The target was cell division control protein 48, an archaeal member of the AAA family of ATPases, and the sequence used may cover just one domain. The site was a patch of strands and loops, with a hydrophobic centre and charged residues around its rim.

Target sequence: GPMANSSVELRVSEAYPRDVGRKIVRIDRQTAARLGVEVGDFVKVSKGDRSVVAVVWPLRPDDEGRGIIRMDGYLRAALGVTVGDTVTVEKAE

Starting binder, a nanobody: QLQLVESGGGLVQAGGSMRLSCAASRNISDDIMGWHRQAPGKQRELVAKIYDDVTVYADSVKGRFTISRDNTKNTVYLQMNSLKVEDTAVYYCAAIDLNTIQTYWGQGTQVTVSS

Predicted complex (target, then binder):
Amino acid sequence: GPMANSSVELRVSEAYPRDVGRKIVRIDRQTAARLGVEVGDFVKVSKGDRSVVAVVWPLRPDDEGRGIIRMDGYLRAALGVTVGDTVTVEKAE
Amino acid sequence: QLQLVESGGGLVQAGGSMRLSCAASRNISDDIMGWHRQAPGKQRELVAKIYDDVTVYADSVKGRFTISRDNTKNTVYLQMNSLKVEDTAVYYCAAIDLNTIQTYWGQGTQVTVSS
């Protein structure tokens, strides 16, 4: 596919309970397509000068189109963000 | 570390079925598990992944292959139905450790589909 020079800004939400303690983030399928990532790929999530790498997995259908990224408290702490903050997401190697 | 051992491969006629197994050396319920394959002269490609209740399949296998797991046996399976000659490849089990973001691979098992 095209070499997308893309990143997206997404609003941080709490992780689903099953994901807590894991380096996994959830974005909707439309956002994954925009980023040129497939489910299970790595993404870099950034806020300011902090960043983390996580595996991307799909949001449940009820969360599609909300412009959110779900991540647990450990990932939020590593980025210095709280629920409601905006982060930048891009494909990682 | 994590060791993965595939089994169940072999020779099968086109249109037939085969189930591959992948035994893990530790509990894998919290890992992303998957199957990849590599045909001669081609790059390794994704076949299927599973985590939580979500599965992902390559377009070429949708409707024919099913990935599943048995948490009590630390084992992941690939049920392959309606096999085609094009499915001939070495099949590899893979695990992504979600704590370290490392991928572990098995040694592979050969699947050969004859016409």
């Amino acid at each position: 596919g095209p070499m997308a020079n893309s990143s997206v800004e997404l609003r941080v939400s709490e992780a689903y309970p099953r994901d807590v303690g894991r380096k996994i983030v959830r974005i909707d399928r439309q956002t994954a397509a925009r980023l040129g990532v497939e489910v299970g790929d790595f993404v870099k999530v950034s806020k300011g000068d902090r960043s983390v790498v996580a595996v991307v997995w799909p949001l449940r259908p009820d969360d599609e189109g909300r412009g959110i990224i779900r991540m647990d408290g450990y990932l939020r702490a590593a980025l210095g963000v709280t629920v409601g903050d905006t982060v930048t997401v891009e494909k990682a190697e | 570390q994590l060791q993965l051992v595939e089994s169940g491969g072999g020779l099968v006629q086109a249109g037939g079925s085969m189930r591959l197994s992948c035994a893990a050396s530790r509990n894998i319920s919290d890992d992303i598990m998957g199957w990849h394959r590599q045909a001669p002269g081609k790059q390794r490609e994704l076949v299927a992944k599973i985590y939580d209740d979500v599965t992902v399949y390559a377009d070429s296998v949708k409707g024919r292959f099913t990935i599943s797991r048995d948490n009590t046996k630390n084992t992941v399976y690939l049920q392959m139905n309606s096999l085609k000659v094009e499915d001939t490849a070495v099949y590899y089990c893979a695990a992504i450790d979600l704590n370290t973001i490392q991928t572990y691979w098995g040694q592979g098992t050969q699947v050969t589909v004859s016409s």

All structures and binding effects here, however plausible, were computed rather than measured.

In the starting model, binder residues I32 (CDR1) and Y51 (CDR2) rested against target W57, while L98 and I101 (CDR3) met target V55 and its neighbours. Binder D30 formed a salt bridge with target R22, and binder D52 with target R18 and R26. A script made each variant from the best design so far, the current lead. Mutations always refer to the binder.

## D30Y/I101W

Predicted binding with D30Y/I101W went down. D30 had paired with target R22, and I101 had lain against target K23, F42 and V55. The variant could not be placed reliably, so the lost charge and the bulky tryptophan were both suspects.

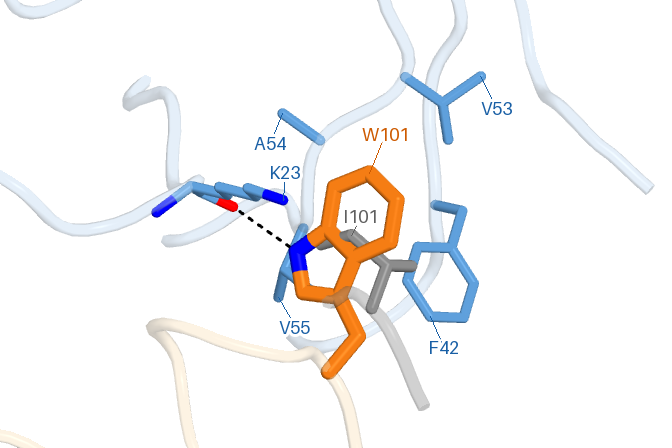
I101W beside target K23, F42 and V55, with the old side chain gray, the new one orange and target residues blue. Each close-up shows one of several predicted models, with close polar atoms joined by dashes; the discussion ignores those that don't recur across predictions.

## D53E

Given D53E, the nanobody was expected to bind about as strongly as before. Neither acid made a lasting contact with the target, which probably explains why an extra methylene mattered little. The mutation was not kept.

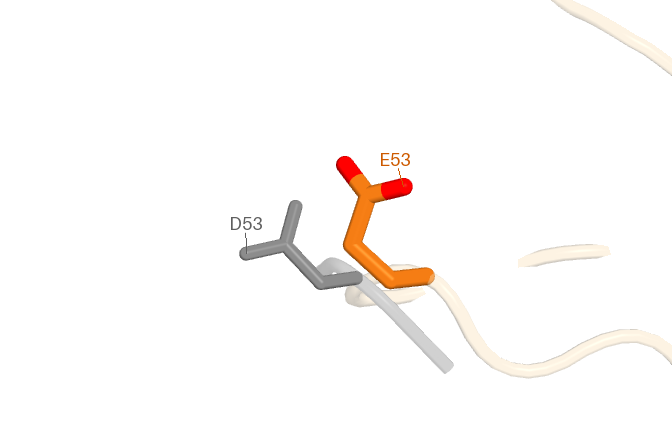
D53E, with no target residue near enough to draw.

## D52Y/L98H

Modelled binding for D52Y/L98H was weaker than for the current lead, and no dependable pose emerged. Tyrosine could not replace the salt bridges from D52 to target R18 and R26. Histidine brought a polar ring where L98 had touched target R22, I24 and V55. Either change could have been responsible.

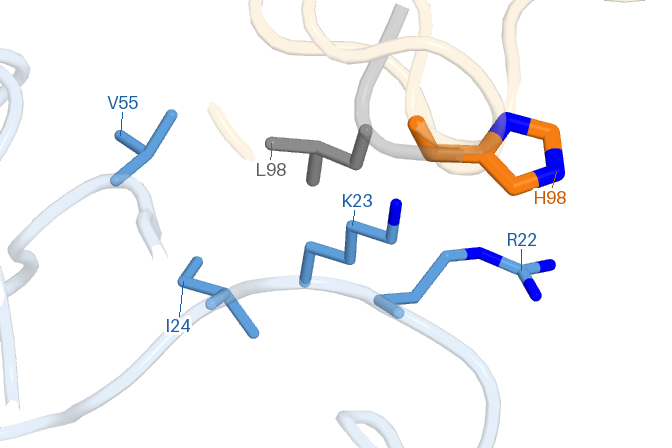
L98H laid onto the earlier pose, near target R22, K23, I24 and V55.

## D30Y/D52T

With D30Y/D52T, computed binding fell. The pair removed the aspartates that had faced target R18, R22 and R26, and the binder's position became uncertain. Neutral side chains may have suited this positive rim less well, though the two effects could not be separated.

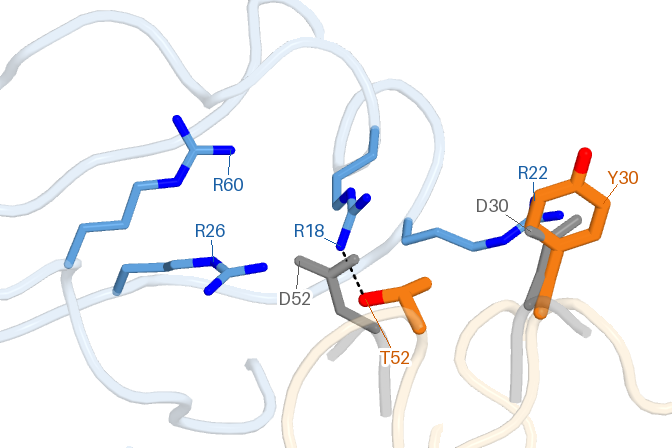
D30Y/D52T with target R18, R22, R26 and R60.

## I32M/I101V

Carrying I32M/I101V, the binder was predicted to hold about as tightly as the current lead. M32 stayed on target W57 and traded target V55 for G40. The shorter V101 kept target K23 and F42 but lost V55. Elsewhere, a hydrogen bond to target R22 appeared, while one to R18 and a salt bridge to R26 vanished. The starting design remained the lead.

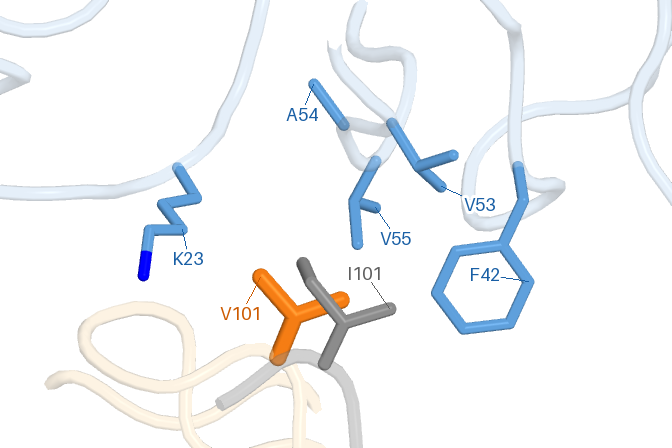
I101V facing target K23, F42 and V55.

## L98P

Predicted affinity for L98P was far higher than for the current lead, and the mutation was carried forward. Proline gave up leucine's contact with target V55 but kept target R22 and I24, along with the backbone hydrogen bond to target K23. Its ring restricts the backbone and may have held CDR3 in a shape suited to that bond.

Other loops shifted too. Binder I32 gained target V39, binder Y51 left target D19 and I24 and reached P58, and binder S29 lost its hydrogen bond to target R18.

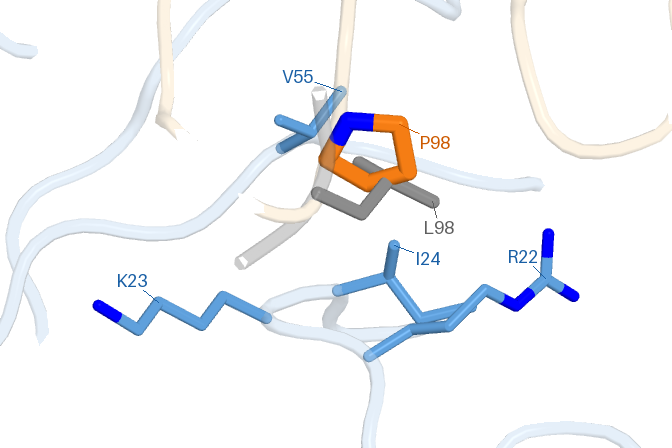
L98P beside target R22, K23, I24 and V55.

## D30L/I101V

Modelled binding went up with D30L/I101V, and both mutations were kept. By now D30 only grazed target R22 and W57, so there was no salt bridge to lose, and L30 made a backbone hydrogen bond to R22. V101 retained target K23, F42 and A54 and added V53 and V55, suggesting that the smaller side chain sat more snugly against the strand. This variant alone could not divide the credit.

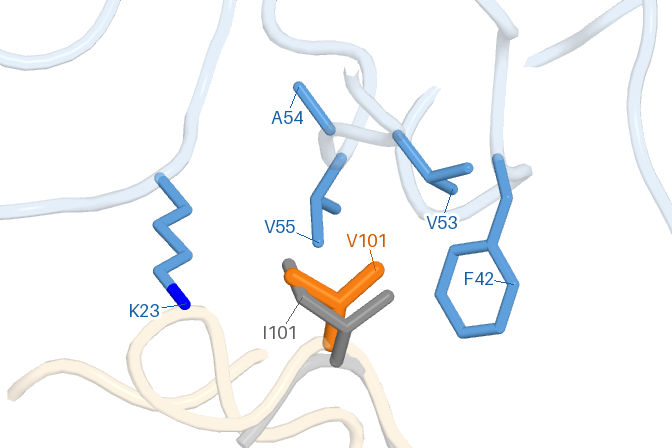
I101V among target K23, F42, V53, A54 and V55.

## I32L/Y51I

Once mutated to I32L/Y51I, the binder was expected to bind far less strongly. Both positions still touched target V39 and W57, and I51 still reached target P58. Some contacts shifted elsewhere, including the loss of the bond from binder L30 to target R22, but they did not clearly explain so large a drop.

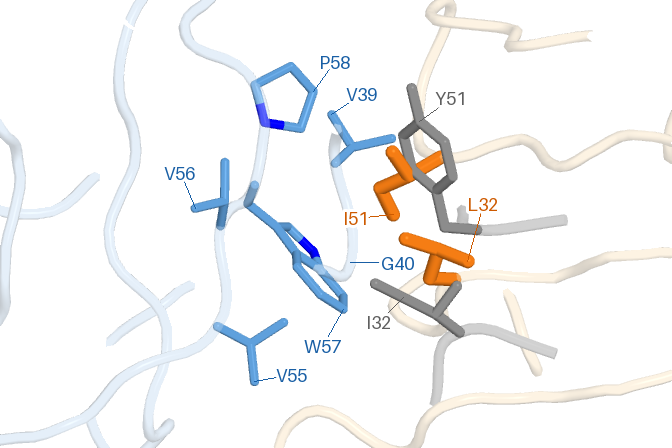
I32L/Y51I against target V39, W57 and P58.

## D52Y

Computed affinity for D52Y was far below that of the current lead. D52 had been resting on target W57, whereas the tyrosine variant had no convincing placement. A large neutral ring probably fitted poorly between that tryptophan and the target's nearby arginines.

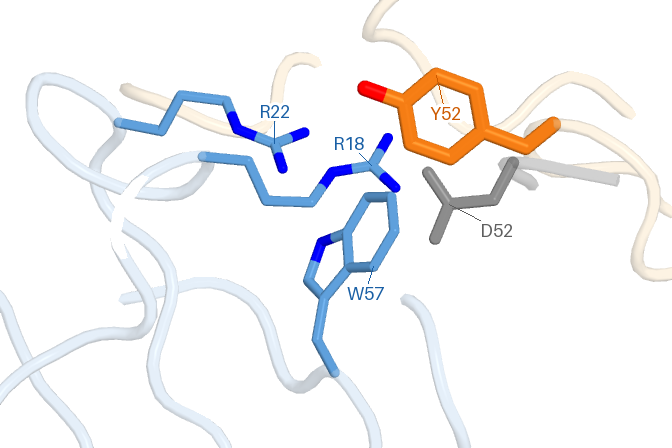
D52Y laid onto the earlier pose, with target R18, R22 and W57.

## Y51I

With Y51I alone, predicted binding dropped sharply, and the complex could not be modelled with confidence. Y51 had spanned target V39, W57 and P58, a surface that a flat aromatic ring may cover better than a branched side chain. This mutation could thus account for the loss seen with I32L/Y51I.

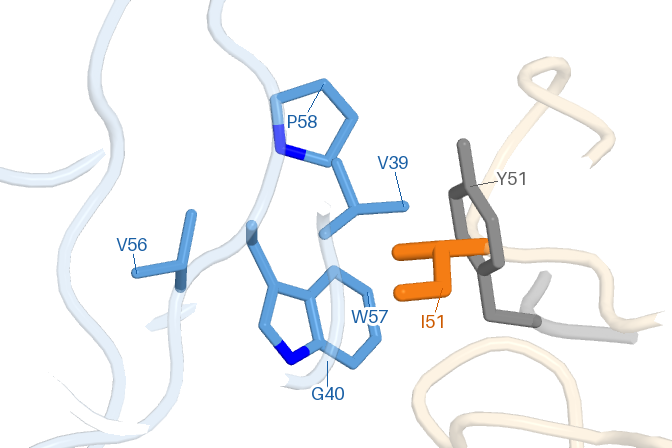
Y51I near target V39, W57 and P58.

## K49N

The nanobody bearing K49N was predicted to bind much more weakly. K49 had formed a salt bridge with target E38 and a hydrogen bond to the backbone of target V39. The variant found no settled pose, and asparagine presumably lacked the charge and reach for those interactions.

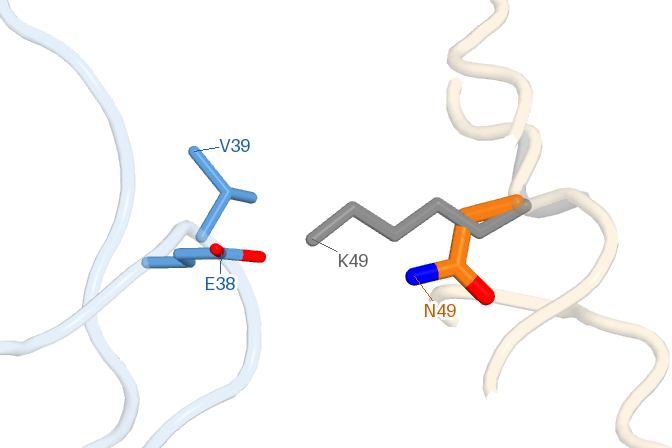
K49N laid onto the earlier pose, opposite target E38 and V39.

## I32L

Modelled binding for I32L alone was stronger than for the current lead, so it was carried forward. Leucine touched target V39 and W57, as isoleucine had. Binder D52 gained a hydrogen bond to W57, while binder P98 lost its packing against target R22. Moving the side chain's branch point may have improved the fit, a benefit apparently masked earlier by Y51I.

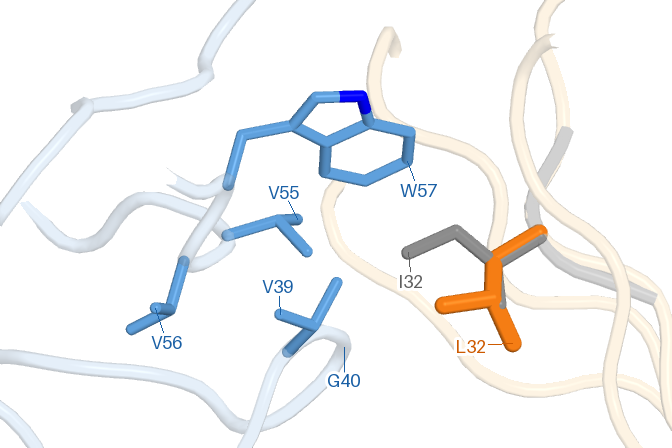
I32L beside target V39, G40 and W57.

## L32Y/V101F

Computed binding fell steeply with L32Y/V101F, leaving no trustworthy pose. L32 had sat against target V39 and W57, and V101 against target K23, F42 and V53 through V55. Aromatic rings were probably too large for one or both spaces.

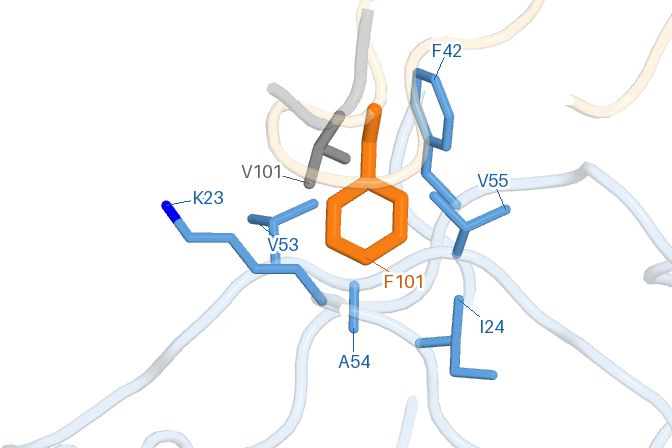
V101F laid onto the earlier pose, among target K23, F42, V53 and V55.

## K49L

With K49L in place, the binder was expected to hold far less tightly. Leucine only brushed target V39, losing lysine's hydrogen bond to that backbone and its salt bridge with target E38. Binder D52 also exchanged its hydrogen bond to target W57 for a salt bridge with R22. As with K49N, the missing charged tip was the likely cause.

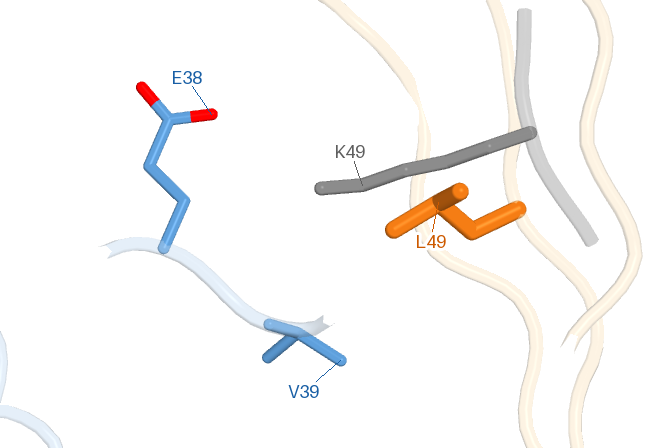
K49L opposite target E38 and V39.

## K49H/N99E

Predicted affinity for K49H/N99E was far lower than for the current lead, and the binding geometry was unresolved. Histidine is short and mostly uncharged, so it probably could not replace lysine at target E38 and V39. N99 had only skimmed target G21, R22 and K23, and the effect of glutamate there was not isolated.

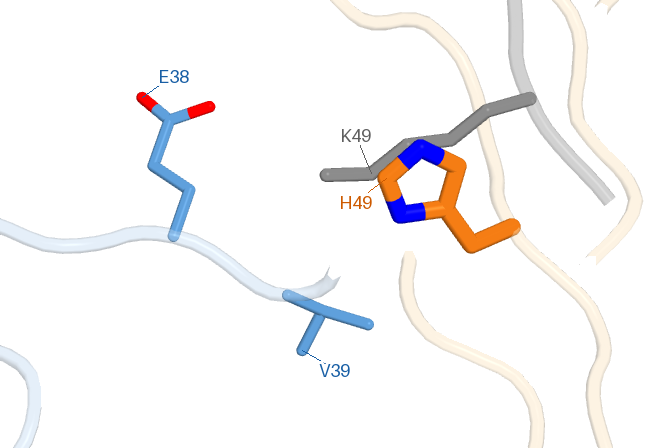
K49H near target E38 and V39.

## I96V/Q102R

Modelled binding rose with I96V/Q102R, and both mutations joined the lead. V96 kept target F42 and V55 while letting go of G40. R102, like the glutamine before it, hardly reached target F42. These contacts explained neither the gain nor which mutation supplied it.

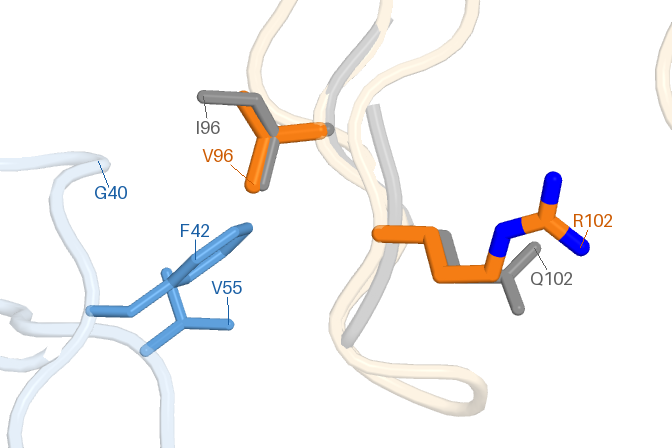
I96V/Q102R with target G40, F42 and V55.

## L30D

After the reversion L30D, the binder was predicted to bind far less strongly. L30 had made a backbone hydrogen bond to target R22, and the aspartate variant could not be positioned reliably. Although D30 had paired with R22 at the start, the adjusted interface apparently preferred leucine, suggesting that D30L had contributed to the earlier gain.

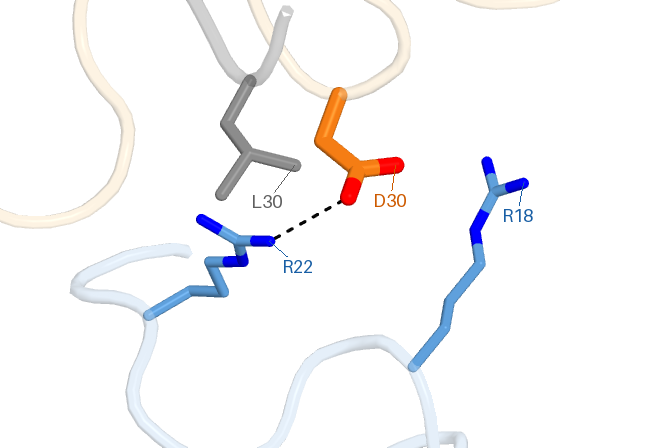
L30D beside target R18 and R22.

## The resulting design

The overall best was the lead obtained with I96V/Q102R, which carried D30L/I32L/I96V/L98P/I101V/Q102R in all. Its predicted binding was far stronger than that of the starting design, and its interface was modelled with confidence.

Final sequence: QLQLVESGGGLVQAGGSMRLSCAASRNISLDLMGWHRQAPGKQRELVAKIYDDVTVYADSVKGRFTISRDNTKNTVYLQMNSLKVEDTAVYYCAAVDPNTVRTYWGQGTQVTVSS

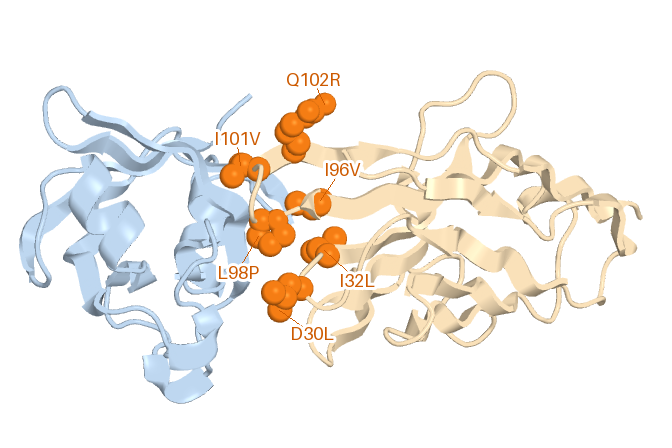
The whole final complex, with the target pale blue, the binder pale orange and the side chains that differ from the start as orange spheres.

## What this target wants

The predictions favoured closely fitted hydrophobic packing at two patches. Around target V39, W57 and P58, that meant leucine at binder position 32 and an aromatic tyrosine at 51. Around target F42 and V55, compact valines served at binder positions 96 and 101, though neither was tested alone.

Polar contacts framed this packing. The models preferred a long, positive lysine at binder position 49 for target E38 and the V39 backbone, and a small, acidic aspartate at 52 for target R18 and W57. They also favoured binder P98 and L30, which made backbone hydrogen bonds with target K23 and R22, respectively.

The changes to avoid, by these predictions, were replacing binder K49, taking the ring away from Y51 and restoring aspartate at position 30. New aromatic side chains at binder positions 30, 32, 52, 98 and 101 also appeared only in variants with weaker computed binding, although D52Y was the only one tested by itself.